The target is an ArsC/Spx/MgsR family protein from Bacillus badius.

Target sequence: MKKHVRLYYTRNNPQVRNTRKFFEENSIVYTEQCLLEERLSFDQFLEMLKNSLDGATEIISHRSHTAKKLIEEGVDIENMKLSQLFEIVQQQPKLLASLIIVCEGLTIVGYNEDELRTLLPRNQKEQLFHESLVLAKGLDVQSYDHAAEMAG

Starting minibinder: SEEEKEEEILREARRLYRRLVRIMDRILRRIAYRFDITPGQFLRIVHAFERLIERIVRRFIRIARQ

Backbone model:
Amino acid sequence: MKKHVRLYYTRNNPQVRNTRKFFEENSIVYTEQCLLEERLSFDQFLEMLKNSLDGATEIISHRSHTAKKLIEEGVDIENMKLSQLFEIVQQQPKLLASLIIVCEGLTIVGYNEDELRTLLPRNQKEQLFHESLVLAKGLDVQSYDHAAEMAG
Amino acid sequence: SEEEKEEEILREARRLYRRLVRIMDRILRRIAYRFDITPGQFLRIVHAFERLIERIVRRFIRIARQ
Repeated sequence: MKKHVRLYYTRNNPQVRNTRKFFEENSIVYTEQCLLEERLSFDQFLEMLKNSLDGATEIISHRSHTAKKLIEEGVDIENMKLSQLFEIVQQQPKLLASLIIVCEGLTIVGYNEDELRTLLPRNQKEQLFHESLVLAKGLDVQSYDHAAEMAG
Repeated sequence: SEEEKEEEILREARRLYRRLVRIMDRILRRIAYRFDITPGQFLRIVHAFERLIERIVRRFIRIARQ
């Protein structure tokens, strides 16, 4: 039962400090990475996206100067190439939300105690199985049209 | 007992799920590195894999309960 919890941040703000406190109080083993000092690898970026609920939209700080500039330029981040978005993140790491937590199967953006509690060992076995089935059910919408699936 | 059988079935289902996720992760990385897709395309592929994995795991559980 291996948990590799990574705490990614760009600013040491109250959310980051609260997350550290939560991890330490609950004996959750984690590593940190300040994105201003050590940029994401492409593999880290893909893992972050894969485990997010809404993808690039979820992990971006929409109030950041970089995000506002992209919006003014008419850029749609969901339709640009992954390599292009990754390069922007490498050059301007503050484009990402100030706090992102990544572990196996889960990306948490910002301080959210309910989501953080899913990392607790007592509920891990049941939670992982339940969440994987619930998320798959949510993606397997009952009204899924055959034509829509083929076109998608 | 029936409870012990059910626990064993769910344990094996979780093992199967984790193995399928590892296969998915390997494929997703290859696609992302090789084809330079968009974030939207990447997530559509992830969601398609998740649906497939769910069907396989649910089928396993159904068969094992028979």

All structures and binding outcomes here are computed predictions, not laboratory measurements.

If p.Pro39Ala/p.Phe42Tyr were made in the starting binder, would you expect stronger or weaker binding?

Result: Stronger, by prediction, and this mutant becomes the template. At the start of binder helix 2, Ala39 gives up proline's contacts with target Ala56 and Leu82 but forms a backbone hydrogen bond with target Met80. Unlike proline, alanine has an amide hydrogen to donate. Binder Tyr42 keeps the ring against target Leu46, Leu49, Lys50 and Leu82 and adds a hydrogen bond to the Leu46 backbone. The binder also shifts, and this comparison cannot divide the credit.

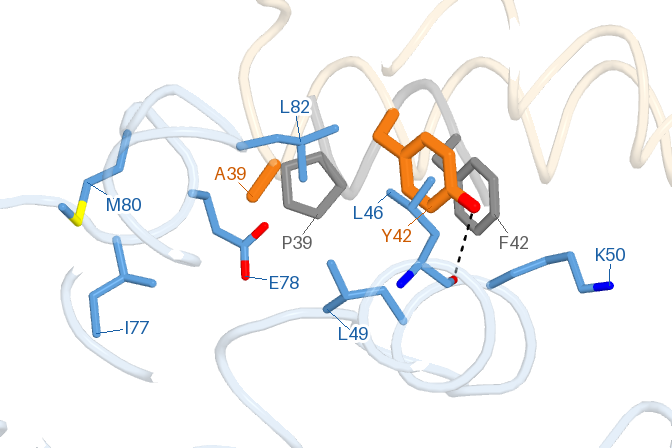
The p.Pro39Ala/p.Phe42Tyr changes, old side chains gray and new orange, with target Leu46, Met80 and Leu82 in blue. Throughout, dashed lines are the polar contacts of just the one model drawn; only those that persist from model to model count as bonds in the text.

Does the p.Arg18Gln/p.Tyr42Glu mutant gain or lose predicted affinity?

Result: It loses predicted affinity. Binder Glu42 retains only target Leu82 among the ring's partners, and position 18 in helix 1 stops grazing target Glu131. Putting a charge among leucines is the likelier cause, though it is not isolated.

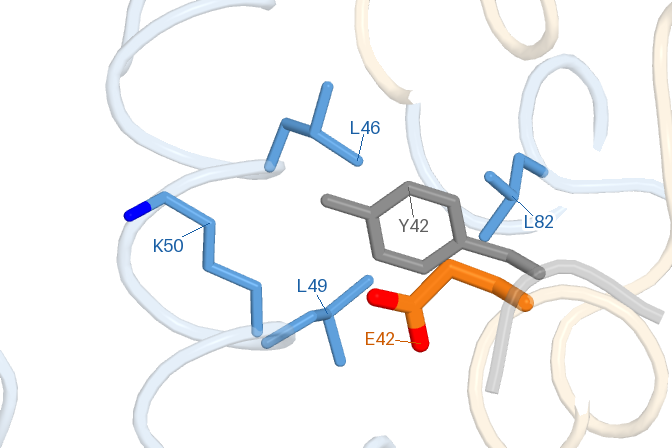
The p.Tyr42Glu change with target Leu46, Leu49, Lys50 and Leu82.

How would you classify p.Thr38Ser: enhancing, neutral or detrimental?

Result: Neutral for modelled affinity. This binder loop residue loses contact with target Met80 and Lys81, keeps Asn79 and hydrogen-bonds to the Glu78 backbone, perhaps an even trade.

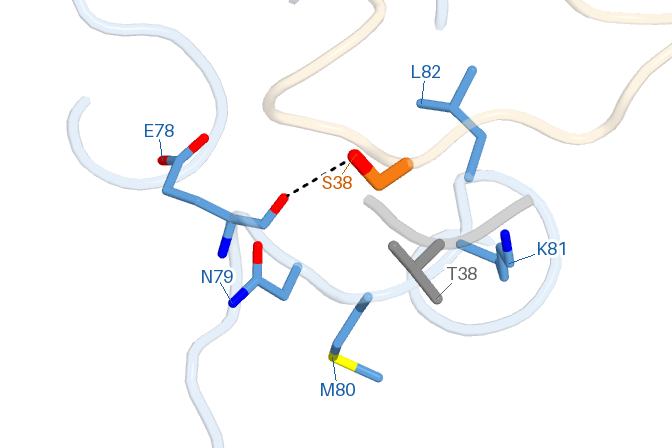
The p.Thr38Ser change beside target Glu78 through Leu82.

Would p.Tyr17Met/p.Ala32Phe make a stronger or weaker binder?

Result: Weaker, as computed. In binder helix 1, Met17 adds target Glu131 to its Leu135 contact, while Phe32 trades target Leu46 for Phe42. The binder moves, and its Leu28, Arg29 and Tyr33 lose packing contacts. Bulk at position 32 may displace these neighbours.

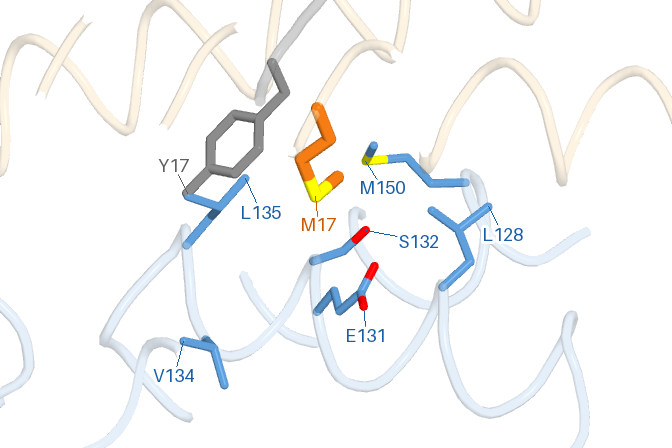
The p.Tyr17Met change near target Glu131 and Leu135.

Can you tell whether p.Tyr17Trp gains or loses affinity?

Result: Neither; predicted affinity is about unchanged. The larger ring loses tyrosine's contact with target Leu135 and finds no lasting partner, suggesting that this contact is dispensable.

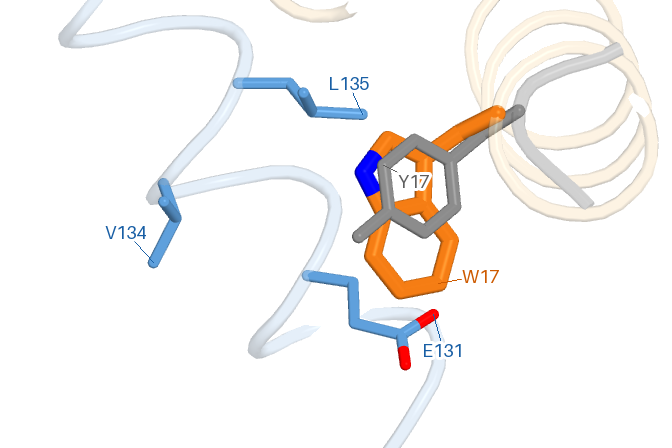
The p.Tyr17Trp change with target Glu131, Val134 and Leu135.

Is p.Leu10Gly/p.Glu54Phe enhancing, neutral or detrimental?

Result: Neutral in the prediction. Binder position 10 has no consistent target contact either way, and position 54 in helix 2 lets go of target Leu139 without apparent cost.

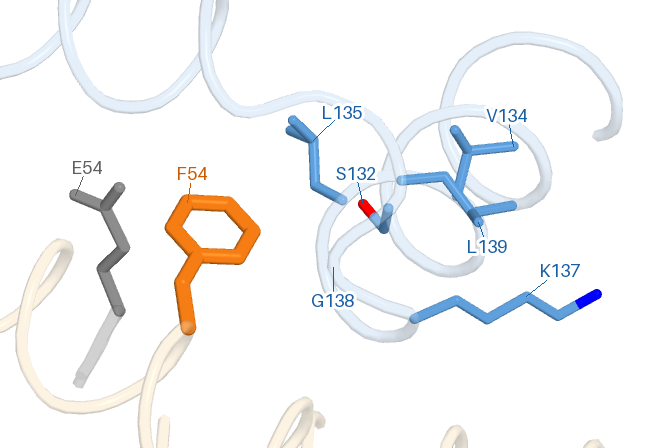
The p.Glu54Phe change with target Leu135, Gly138 and Leu139.

If p.Val46Glu were made, would you call the binder stronger or weaker?

Result: Neither; predicted binding is comparable. Both side chains rest against target Lys50 from binder helix 2. Glutamate offers an opposite charge, but no salt bridge appears.

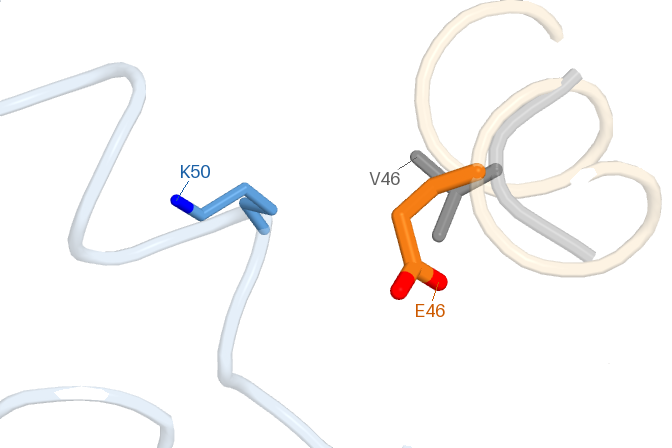
The p.Val46Glu change beside target Lys50.

Does p.Ala39Gly/p.Glu54Arg gain or lose affinity for the target?

Result: It loses a great deal of predicted affinity. Binder Gly39 keeps the backbone bond to target Met80 but stops packing against Glu78. Binder Arg54 meets target Gly138 instead of Leu139, and binder Leu28 leaves target Lys50. Flexible glycine may loosen the start of helix 2, although arginine could also contribute.

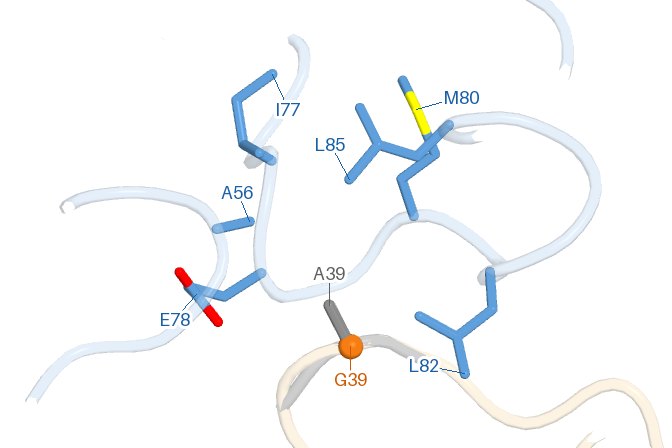
The p.Ala39Gly change with target Glu78, Met80 and Leu82.

Would you class p.Arg18Lys/p.Val46Glu as enhancing, neutral or detrimental?

Result: Neutral, as modelled. Binder Lys18 loses arginine's faint contact with target Glu131, while binder Glu46 stays against target Lys50. The binder shifts and sheds some packing elsewhere with no evident penalty.

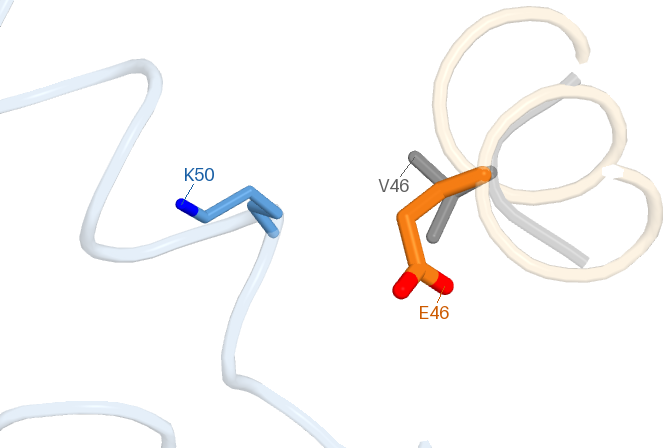
The p.Val46Glu change with target Lys50.

Would p.Ala39Pro, restoring the original residue, give a stronger or weaker binder?

Result: Weaker, by prediction. Proline regains target Ala56 and Leu82 but forfeits the backbone bond to Met80. Because binder Tyr42 stays, this isolates alanine's advantage and suggests that the bond outweighs proline's extra packing.

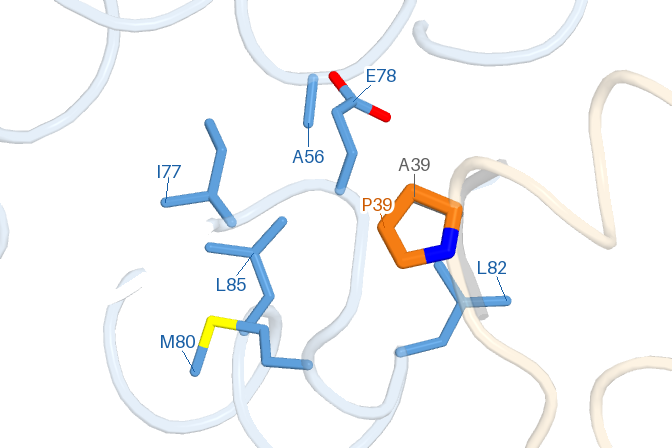
The p.Ala39Pro change with target Ala56, Glu78, Met80 and Leu82.

Is affinity gained or lost with p.Arg14Phe?

Result: Predicted affinity is gained, and this mutant becomes the template. In binder helix 1, Phe14 keeps arginine's contact with target Glu131 and adds Leu135, which binder Tyr17 releases. An aromatic ring plausibly covers that leucine better. Binder Ala39 also stops packing against target Glu78, so that contact seems inessential.

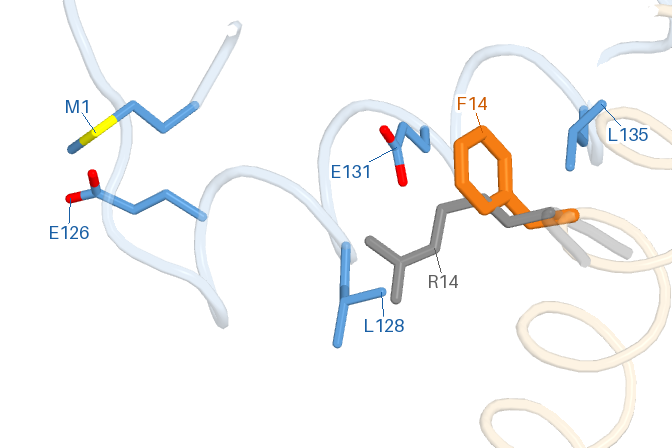
The p.Arg14Phe change with target Leu128, Glu131 and Leu135.

What is the effect of p.Leu43Lys/p.Val57Ser: enhancing, neutral or detrimental?

Result: Neutral for computed affinity. In binder helix 2, Lys43 keeps target Asp54 but loses Gly55, and Ser57 just brushes target Leu135. New packing by binder Glu7 and Tyr17 brings no net benefit.

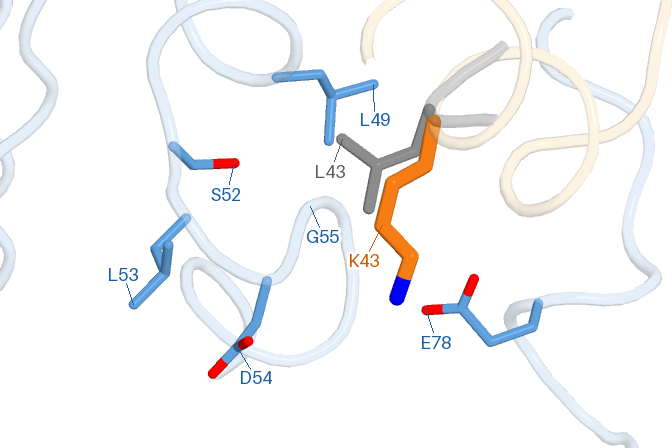
The p.Leu43Lys change near target Asp54 and Gly55.

With p.Arg11Glu/p.Arg65Met, is the binder stronger or weaker?

Result: Neither; expected binding is much as before. Binder position 11 stays clear of the target and position 65 only grazes target Ala136, which probably explains the tolerance.

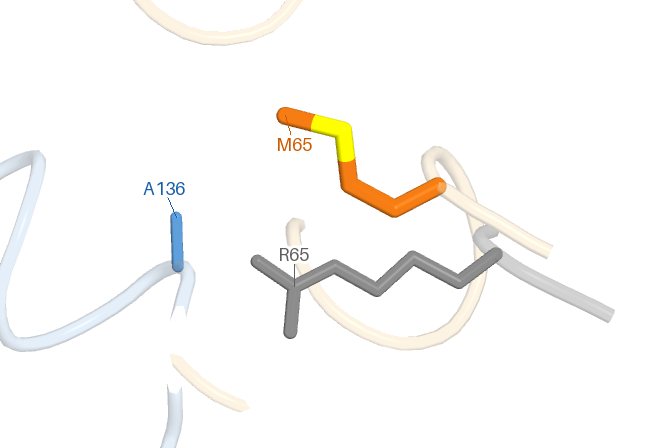
The p.Arg65Met change with target Ala136.

Does the p.Arg11Ile/p.Tyr33Met mutant gain or lose affinity?

Result: It loses affinity in the prediction. Near the end of binder helix 1, Tyr33 lies against target Phe42, Asp43 and Leu46 and hydrogen-bonds to Asp43. Methionine, lacking both ring and hydroxyl, retains only Phe42. That loss may outweigh the contacts binder Ile11 gains with target Ala147 and Met150 as the binder repositions.

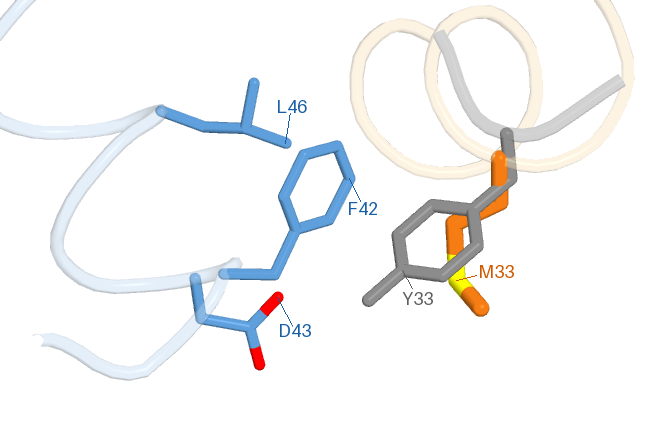
The p.Tyr33Met change with target Phe42, Asp43 and Leu46.

Should p.Ala32Phe/p.Gly40His be called enhancing, neutral or detrimental?

Result: Strongly detrimental to predicted affinity. Both binder residues add packing, Phe32 with target Phe42 and His40 with target Glu78. Yet the binder shifts: its Leu28 leaves target Lys50, and its Tyr33 loses target Phe42 and the hydrogen bond to Asp43. Both Phe32 mutants thus disturb the same neighbours, which suggests crowding, though neither tests that change alone.

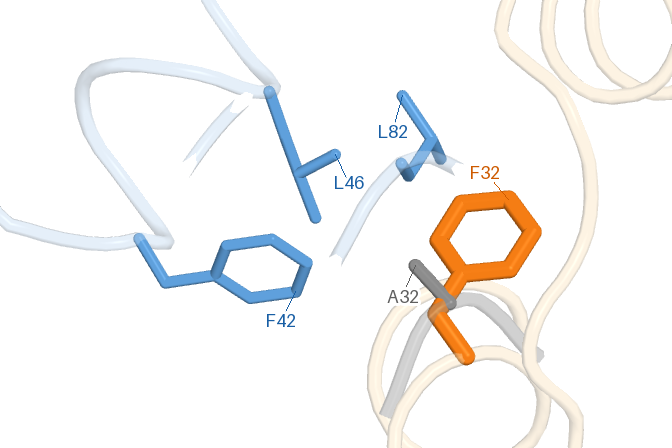
The p.Ala32Phe change with target Phe42, Leu46 and Leu82.

If p.Leu43Lys were made alone, would binding be stronger or weaker?

Result: Neither; it is predicted to be comparable. Here lysine keeps target Gly55, loses Asp54 and hydrogen-bonds to the backbones of target Lys50 and Ser52. The cost of taking a charged group out of water may offset those bonds.

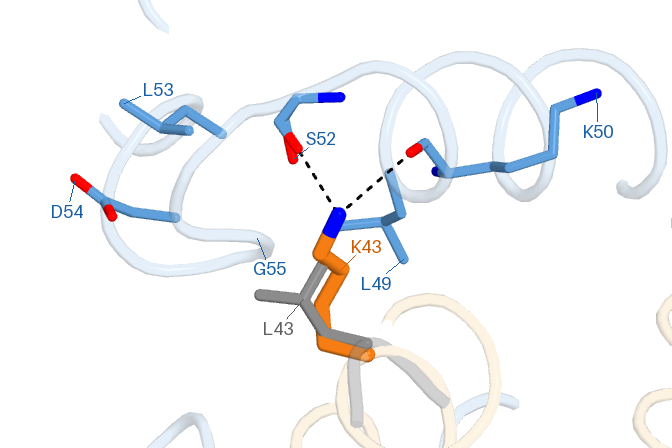
The p.Leu43Lys change with target Lys50, Ser52 and Gly55.

Would you say p.Leu10Phe gains or loses affinity?

Result: Neither; modelled affinity holds about level. Binder Leu10 skims target Ser132, Leu135 and Ala136, whereas phenylalanine settles against Leu135. Further contacts appear elsewhere, so the contacts alone do not explain the lack of gain.

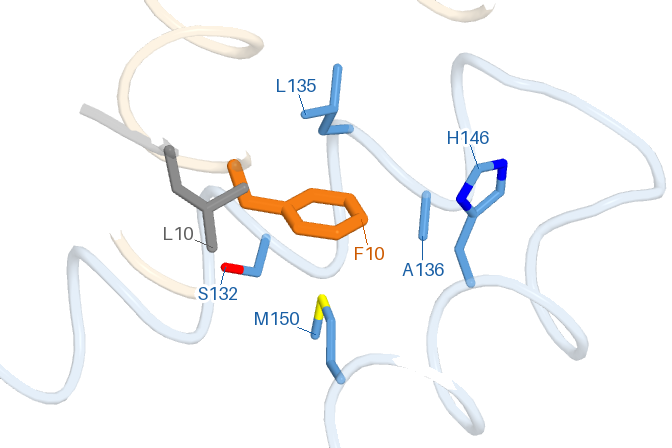
The p.Leu10Phe change with target Ser132, Leu135 and Ala136.

The best design is the template carrying p.Arg14Phe/p.Pro39Ala/p.Phe42Tyr. It is predicted to bind far better than the starting design, with moderate confidence in its modelled interface.

Final sequence: SEEEKEEEILREAFRLYRRLVRIMDRILRRIAYRFDITAGQYLRIVHAFERLIERIVRRFIRIARQ

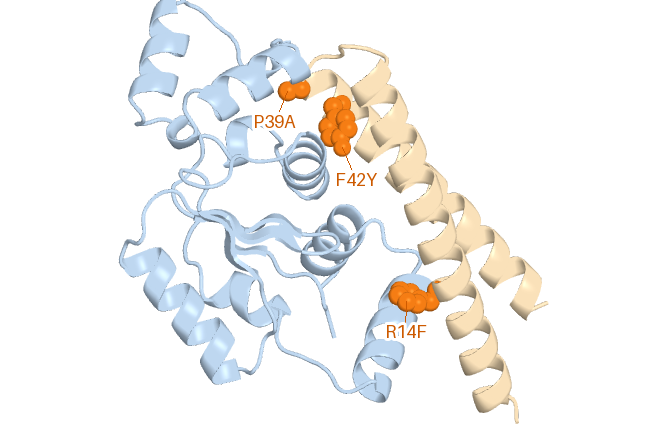
The whole final complex, target pale blue and binder pale orange, with side chains that differ from the start as orange spheres.

What, then, does this target want? The predictions favor a binder whose loop and adjoining helix turn pair with the target backbone: binder Ile37, Ala39 and Gly40 bond to target Leu82, Met80 and Glu78 respectively, while binder Asp36 bonds to target Ser83. They also favor aromatic side chains at three binder positions: Tyr42 among target Leu46, Leu49 and Leu82, Tyr33 against target Phe42 and Asp43, and Phe14 over target Leu135. Salt bridges from binder Asp25 and Arg29 to target Lys50 and Asp43 complete the interface, though no mutant tests them directly. Binder positions 10, 38, 43 and 46 tolerate the substitutions tried.

The predictions disfavor proline at binder position 39. On the less certain evidence of paired changes, they also argue against glycine at 39, glutamate at 42, methionine at 33, and bulky replacements for the small Ala32 and Gly40.